The target is a nucleotidyltransferase domain protein from Thermodesulfovibrio.

Target sequence: MKGCKIDIQSVKNYLLEKNEKKLAIKTKERDEILSMIRRLSKLWEKYGVERVYLYGSMVEFSFNKYSDIDIAVEPDLDFENLLKLYSEINRYSKREVDIRLLSELPFREKIRKEGILVYERKHSCIFSGMPTMLILIEKNLKLLLKKH

Starting minibinder sequence: QRFSKEYIDTLIKILRRMLRRVNNPEVREEGRREIDEYEEMLDEAEDDDDPRFNRFYRSLYRIYRRIVEAERRADQ

Modelled complex:
């Protein structure tokens, strides 16, 4: 039995390729969710939302077909408008969208550091969004180029 | 200001989702019972413009604030 190392290596290669395919499928699904959030720019502007962060299972790739889309928004909205936004956004999405005010979450700094800033309103001053756009672009490039 | 039946129903949906994530079982169960009571009263209302809805909103908003504070305390 001289093939033991070859059998072990073949199993490792198979598992690596299988994991890469699973990640690619989830990445495509998450990209569709990111695109949906970005396309709602008129809705974000209507309610005065300037930033939308994705967090939770969609960032960590631990989501399944039943997982909610967890977003946190800035600045704080008047509560009546938060309820209206919640109702309107859930008419557009197949998945449930859970909207929170970023300031009210105890883990808000983790969201700022590790979440995905999906939407940021552009102002006449071009410089206000530049570092955030760079971080988003860099994160997306890393995900696209990453091989596991 | 008058609140619609749909508006109160949306608030109830939000509260139920927030409660499912609360780690403290006493807060979660007490909140669930309170919300169930308001939802039953909401279902009894036939019109979209019920004077009780202002009281429902204020009570449900207090539940919202309690959940936010419970989340904050659990993180400490």
């Amino acid at each position: 039995m001289k093939g033991c190392k070859i059998d072990i290596q073949s199993v490792k290669n198979y598992l690596l390729e299988k994991n890469e395919k699973k990640l690619a499928i989830k990445t495509k699904e998450r990209d569709e969710i990111l695109s949906m959030i970005r396309r709602l720019s008129k809705l974000w502007e209507k309610y005065g939302v300037e930033r939308v962060y994705l967090y939770g299972s969609m960032v960590e790739f631990s989501f399944n077909k039943y997982s909610d889309i967890d977003i946190a928004v800035e600045p704080d909205l008047d509560f009546e408008n938060l309820l209206k936004l919640y109702s309107e956004i859930n008419r557009y999405s197949k998945r449930e969208v859970d909207i929170r005010l970023l300031s009210e979450l105890p883990f808000r700094e983790k969201i700022r550091k590790e979440g995905i800033l999906v939407y940021e309103r552009k102002h006449s001053c071009i410089f206000s969004g530049m570092p955030t756009m760079l971080i988003l672009i860099e994160k997306n490039l890393k995900l696209l180029l990453k091989k596991h | 200001q008058r609140f619609s039946k749909e508006y109160i129903d949306t608030l109830i949906k939000i509260l139920r989702r927030m409660l499912r994530r609360v780690n403290n079982p006493e807060v979660r169960e007490e909140g669930r019972r309170e919300i169930d009571e308001y939802e039953e009263m909401l279902d009894e209302a036939e019109d979209d413009d019920d004077p009780r809805f202002n009281r429902f909103y204020r009570s449900l908003y207090r539940i919202y604030r309690r959940i936010v504070e419970a989340e904050r305390r659990a993180d400490q």

All structures and outcomes here come from comparing computer predictions, not from measurements.

## Design 1: Position 64

Q: Does changing the binder's tyrosine 64 to histidine damage binding?

A: It does; predicted binding suffers, so the starting sequence remains the best design so far. Tyr64, in helix 3, rests against target Phe79 and Glu104 and hydrogen-bonds to the latter. Histidine keeps only Phe79, probably because it is too short to reach the glutamate.

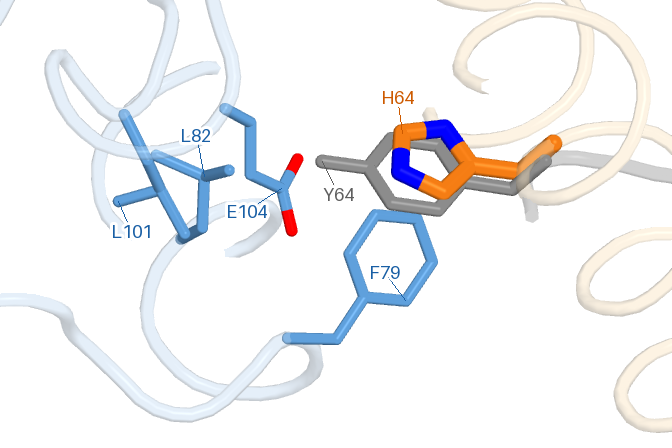
Tyrosine 64 (gray) to histidine (orange), with target Phe79, Leu82, Leu101 and Glu104 in blue. Here and below, any dashes link polar atoms that lie close in one sampled model; the text follows the consensus of the predictions, so the two can differ.

## Design 2: Positions 68 and 71

Q: True or false: valine 68 to threonine plus glutamate 71 to valine strengthens binding?

A: False; predicted binding gets far weaker. In helix 3, Val68 normally touches target Glu104, while Glu71 pairs with target Arg100. Losing that salt bridge may hurt, but the variant cannot be placed reliably, so the cause is uncertain.

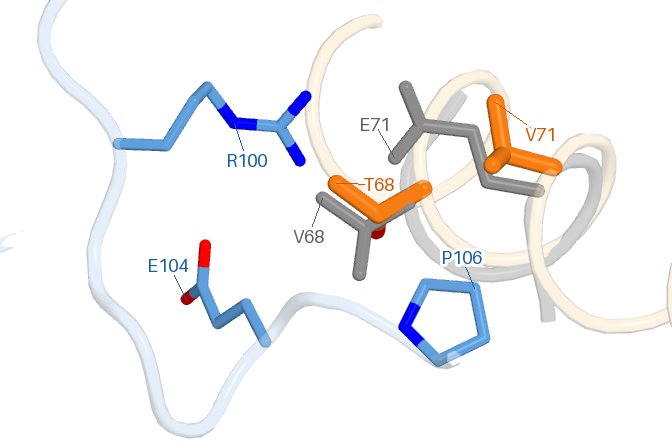
Valine 68 to threonine and glutamate 71 to valine, overlaid on the earlier pose beside target Arg100, Glu104 and Pro106.

## Design 3: Positions 14, 68 and 71

Q: Would isoleucine 14 to valine, valine 68 to leucine and glutamate 71 to leucine beat the best design so far?

A: Probably not; it is predicted to fall far short, with no dependable binding geometry. Shortening Ile14 in helix 1 could loosen its contact with target Tyr86, and Glu71's charge is again missing.

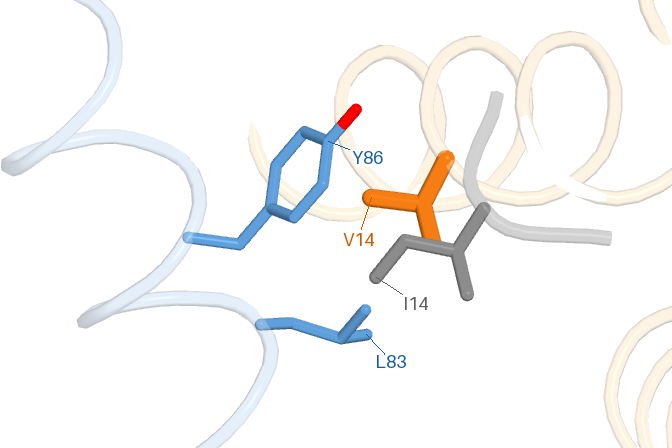
Isoleucine 14 to valine, near target Leu83 and Tyr86.

## Design 4: Position 72

Q: Is binding enhanced by changing arginine 72 to tryptophan?

A: Yes, predicted binding is enhanced, and the replacement carries forward. Arg72, in helix 3, only grazes target Pro106. Tryptophan lies against target Glu104, Leu105, Pro106 and Arg108 and hydrogen-bonds to Glu104's backbone. Its broad ring apparently suits this patch, outweighing binder Val68's loosened contact with Glu104.

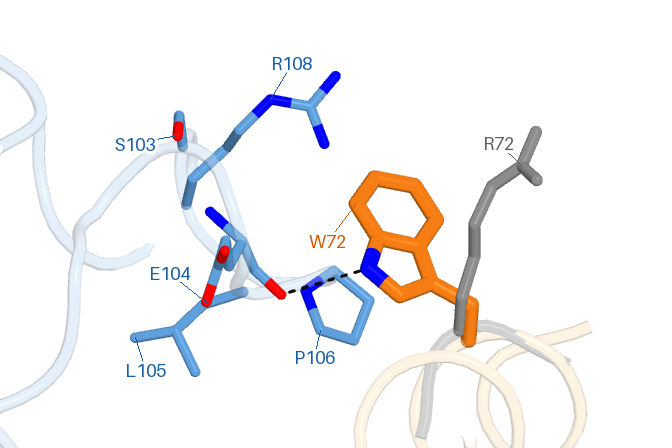
Arginine 72 to tryptophan, near target Glu104, Leu105, Pro106 and Arg108.

## Design 5: Positions 21 and 68

Q: What would you expect from arginine 21 to histidine with valine 68 to lysine?

A: Expect much weaker binding. No trustworthy complex emerges, but histidine probably cannot sustain Arg21's salt bridges from helix 1 to target Asp70 and Asp98. Lys68 might also repel target Arg100.

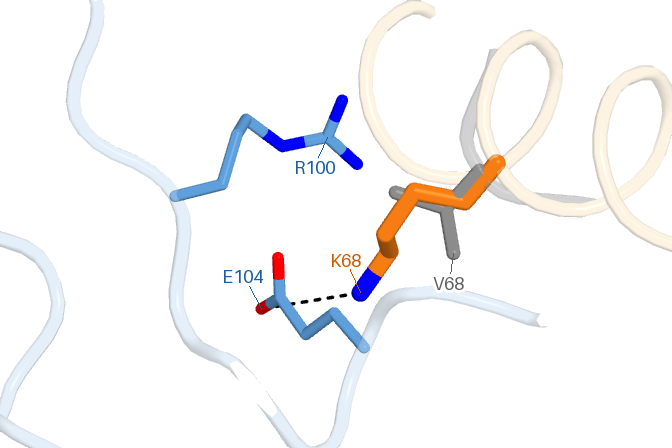
Valine 68 to lysine, near target Arg100 and Glu104.

## Design 6: Positions 11, 65 and 68

Q: Do leucine 11 to tyrosine, arginine 65 to glutamate and valine 68 to arginine damage binding?

A: They do; predicted binding suffers badly, and the binder's placement becomes uncertain. Tyrosine may crowd Leu11's spot against target Phe79 and Leu83, while reversing Arg65's charge could turn its attraction to target Glu104 into repulsion.

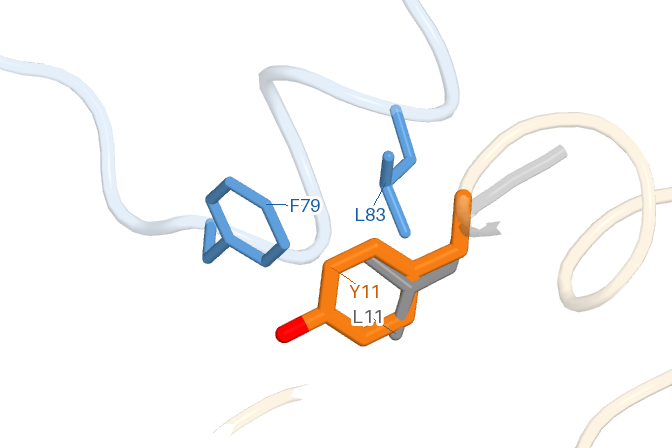
Leucine 11 to tyrosine, near target Phe79 and Leu83.

## Design 7: Positions 18, 61 and 64

Q: True or false: methionine 18 to glutamate, tyrosine 61 to phenylalanine and tyrosine 64 to proline strengthen binding?

A: False; modelled binding gets far weaker. Beforehand, Met18 leans on target Arg100 and both tyrosines meet target Phe79. The new contacts are unresolved, though proline, lacking a backbone NH, could disrupt helix 3.

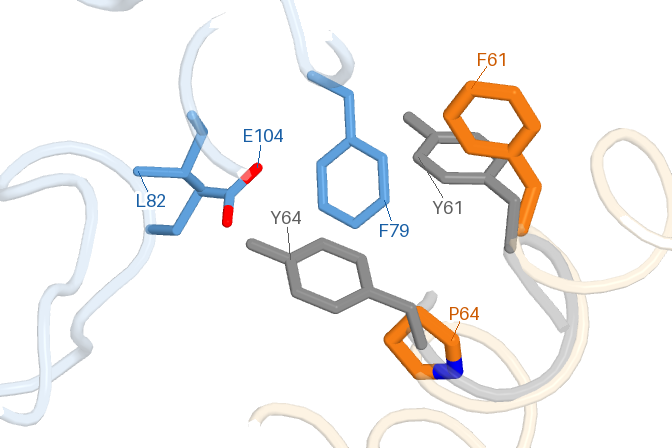
Tyrosine 61 to phenylalanine and tyrosine 64 to proline, overlaid on the earlier pose beside target Phe79, Leu82 and Glu104.

## Design 8: Positions 7 and 57

Q: Would tyrosine 7 to asparagine with tyrosine 57 to glutamate beat the best design so far?

A: Probably not; the prediction falls far short. Tyr7, in helix 1, contacts target Glu80 and Lys84, whereas asparagine merely brushes target Leu83. In helix 3, Glu57 loses Tyr57's hold on target Phe79. Removing both rings likely leaves this target helix poorly covered.

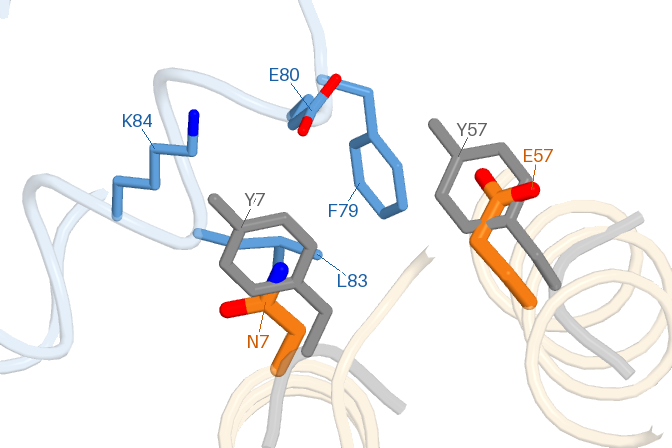
Tyrosine 7 to asparagine and tyrosine 57 to glutamate, near target Phe79, Glu80, Leu83 and Lys84.

## Design 9: Position 57

Q: Is binding enhanced by changing tyrosine 57 to lysine?

A: No, predicted binding is diminished. Lysine gains a salt bridge to target Glu80 but abandons target Phe79, suggesting that aromatic contact is worth more here than a charge pair.

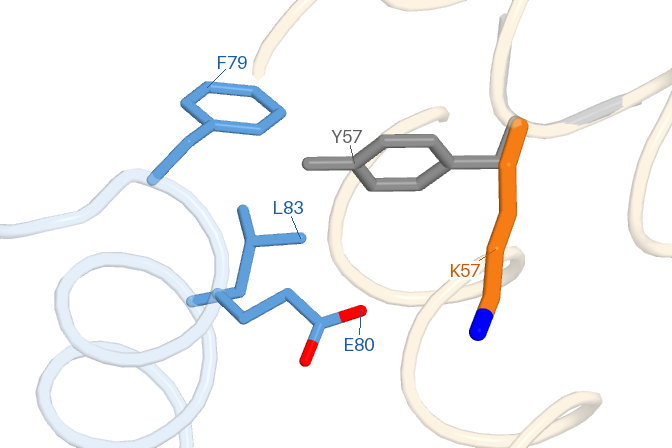
Tyrosine 57 to lysine, near target Phe79, Glu80 and Leu83.

## Design 10: Positions 10 and 68

Q: What would you expect from threonine 10 to phenylalanine with valine 68 to lysine?

A: Expect far weaker binding. Thr10, in helix 1, nestles against target Leu83 and Tyr86, where a ring may not fit. Without a reliable structure, Lys68 is equally suspect.

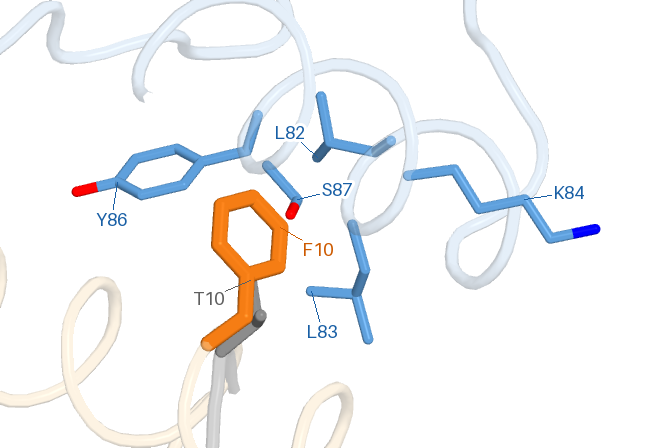
Threonine 10 to phenylalanine, overlaid on the earlier pose beside target Leu83, Tyr86 and Ser87.

## Design 11: Positions 7 and 13

Q: Do tyrosine 7 to arginine and lysine 13 to arginine damage binding?

A: They don't; predicted binding improves, and both carry forward. Arg7 trades a hydrogen bond to target Lys84 for a salt bridge to target Glu80, despite lying near Lys84's positive charge. Arg13 pairs with target Glu96, where Lys13 has no steady partner. Either pairing could explain the gain.

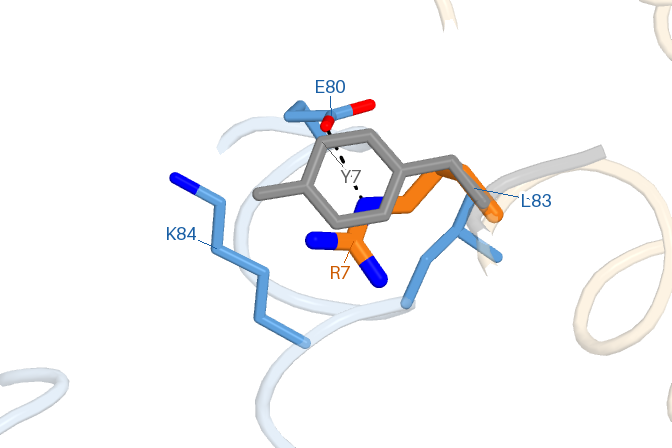
Tyrosine 7 to arginine, near target Glu80, Leu83 and Lys84.

## Design 12: Positions 17 and 21

Q: True or false: arginine 17 to lysine plus arginine 21 to lysine strengthens binding?

A: False; predicted binding is essentially unchanged, so the arginines stay. The lysines keep salt bridges to target Asp68 and Asp70 but lose those to Glu96 and Asp98. Positive charge seems to matter more here than the exact pairings.

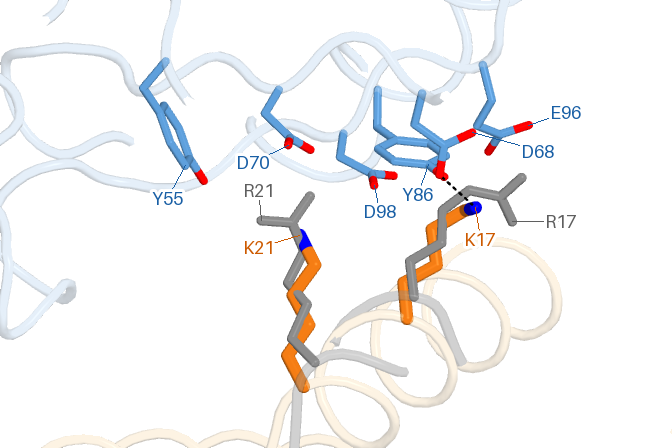
Arginines 17 and 21 to lysine, near target Asp68, Asp70, Glu96 and Asp98.

## Design 13: Positions 68 and 72

Q: Would valine 68 to histidine with tryptophan 72 to phenylalanine beat the best design so far?

A: Probably not; computed binding falls far short, and no convincing arrangement appears. Phenylalanine cannot supply Trp72's hydrogen bond to the target's Glu104 backbone, and His68 may crowd its surroundings.

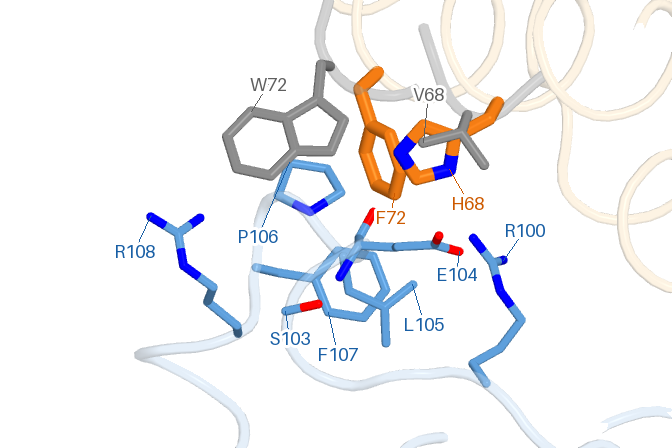
Valine 68 to histidine and tryptophan 72 to phenylalanine, overlaid on the earlier pose beside target Arg100, Glu104 and Pro106.

## Design 14: Position 1

Q: Is binding enhanced by changing glutamine 1 to histidine?

A: No, predicted binding is essentially unaltered, and glutamine stays. Gln1 only skims target Glu80 and histidine finds no lasting contact, so this tip probably contributes little.

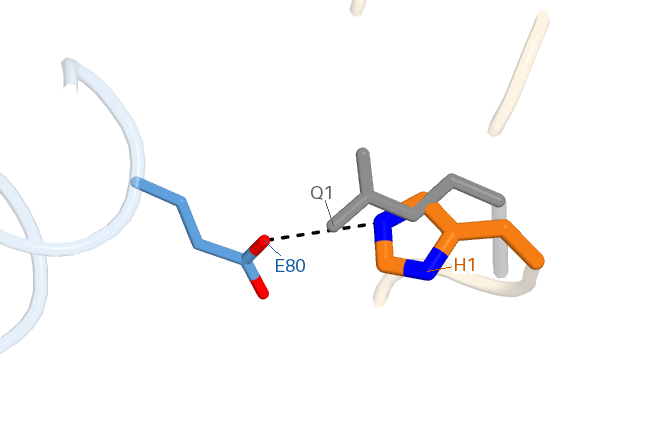
Glutamine 1 to histidine, near target Glu80.

## Design 15: Position 6

Q: What would you expect from glutamate 6 to isoleucine?

A: Expect roughly unchanged binding, so glutamate stays. Isoleucine loses Glu6's hydrogen bond to target Ser87 and salt bridge to target Arg91. Binder Thr10 picks up Ser87, perhaps compensating.

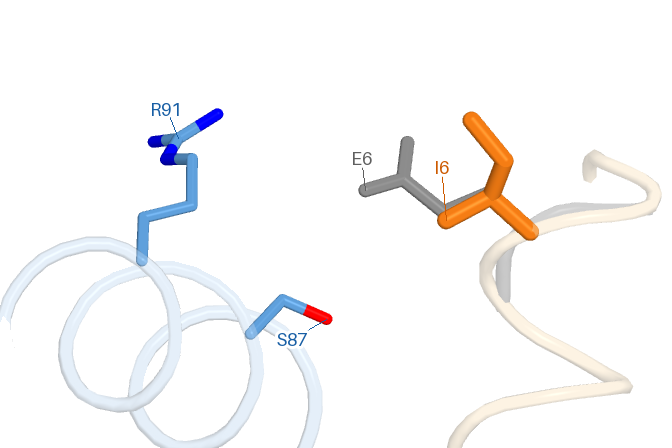
Glutamate 6 to isoleucine, near target Ser87 and Arg91.

## Design 16: Position 61

Q: Does changing tyrosine 61 to phenylalanine damage binding?

A: It does; predicted binding suffers greatly. The ring loses target Phe79, and binder Thr10 loses target Leu83. Tyrosine's hydroxyl may help position the binder, but its contacts don't explain so large an effect.

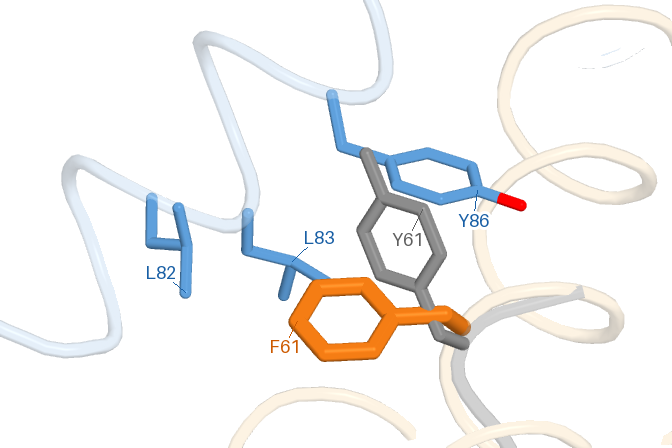
Tyrosine 61 to phenylalanine, with the earlier binder overlaid on the new pose beside target Leu82, Leu83 and Tyr86.

## Design 17: Positions 61 and 75

Q: True or false: tyrosine 61 to phenylalanine plus aspartate 75 to methionine strengthens binding?

A: False; predicted binding gets far weaker. Both positions keep their partners, target Phe79 and Pro106, so local contacts don't explain it. Elsewhere, binder Glu6 and Arg7 lose salt bridges to target Arg91 and Glu80, hinting at a wider shift.

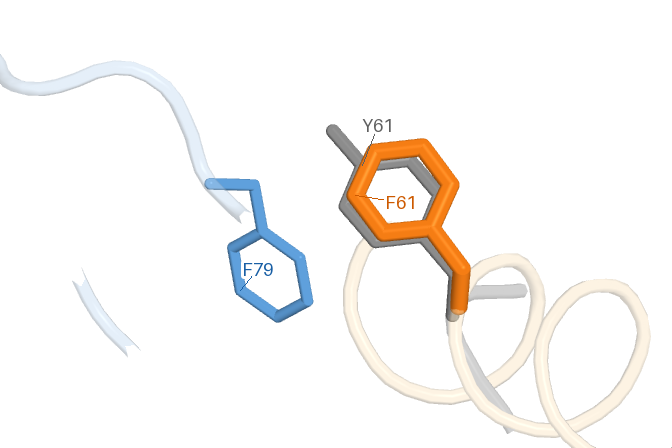
Tyrosine 61 to phenylalanine, near target Phe79.

## Design 18: Positions 11, 14 and 17

Q: Would leucine 11 to alanine, isoleucine 14 to tyrosine and arginine 17 to lysine beat the best design so far?

A: Most likely, yes; predicted binding improves, and all three carry forward. Where Ile14 meets only target Tyr86, Tyr14 also reaches Phe79, Leu82, Leu83 and Ile99, hydrogen-bonding to Ile99's backbone. Ala11 largely withdraws from target Phe79 and Leu83, possibly making room for the ring. Lys17 keeps target Asp68 and switches a salt bridge from Glu96 to Asp98. No replacement can take sole credit.

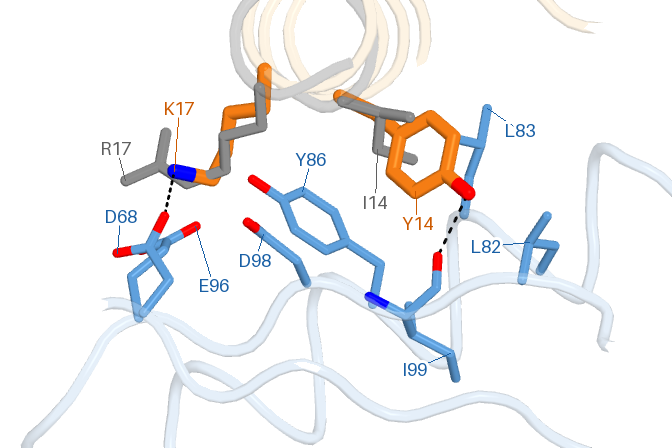
Isoleucine 14 to tyrosine and arginine 17 to lysine, near target Asp68, Leu82, Tyr86, Asp98 and Ile99.

## Design 19: Positions 15, 21 and 75

Q: Is binding enhanced by leucine 15 to methionine, arginine 21 to phenylalanine and aspartate 75 to phenylalanine?

A: No, predicted binding is diminished. Met15 settles against target Phe79 and Phe75 adds target Phe107. However, Phe21 forfeits the salt bridges to target Asp70 and Asp98, and binder Tyr14 slips off Phe79. These losses apparently outweigh the gains.

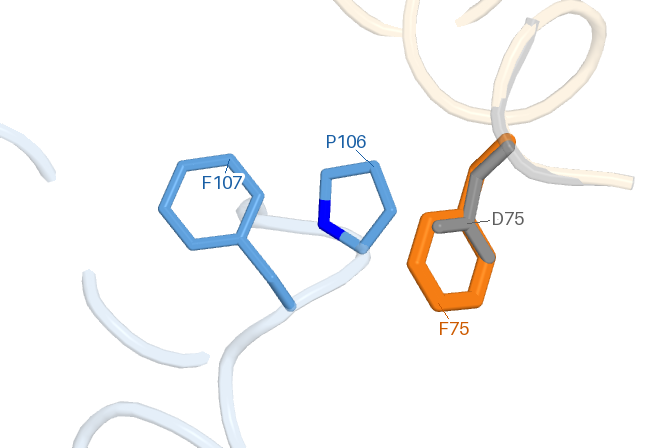
Aspartate 75 to phenylalanine, near target Pro106 and Phe107.

## What this target wants

Design 18 is the best overall, predicted to bind far better than the start. It carries Arg7, Ala11, Arg13, Tyr14, Lys17 and Trp72.

Final sequence: QRFSKERIDTAIRYLRKMLRRVNNPEVREEGRREIDEYEEMLDEAEDDDDPRFNRFYRSLYRIYRRIVEAEWRADQ

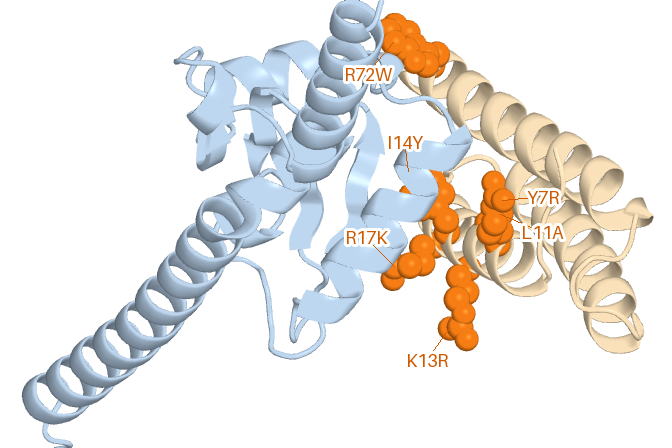
The final complex, with the target pale blue, the binder pale orange and side chains that differ from the start as orange spheres.

The predictions favor aromatic coverage around target Phe79, using binder tyrosines at 57, 61 and 64, plus Tyr14 alongside a small Ala11. They also favor tryptophan at 72, against the target's Glu104 to Arg108 stretch. Most of these rings both cover surface and make a hydrogen bond.

Around them, the predictions prefer complementary charges: arginine or lysine at 17 and 21 for target Asp68, Asp70 and Asp98, Arg7 for target Glu80, Arg65 for target Glu104, and Glu71 for target Arg100, though none is tested alone. Binder positions 1 and 6 look more forgiving.

The models argue against stripping Tyr61's hydroxyl, shortening Tyr64, trading Tyr57 for a charge or neutralizing position 21. Keeping Val68 also looks prudent: every design replacing it is predicted to bind far worse, although always with other replacements present.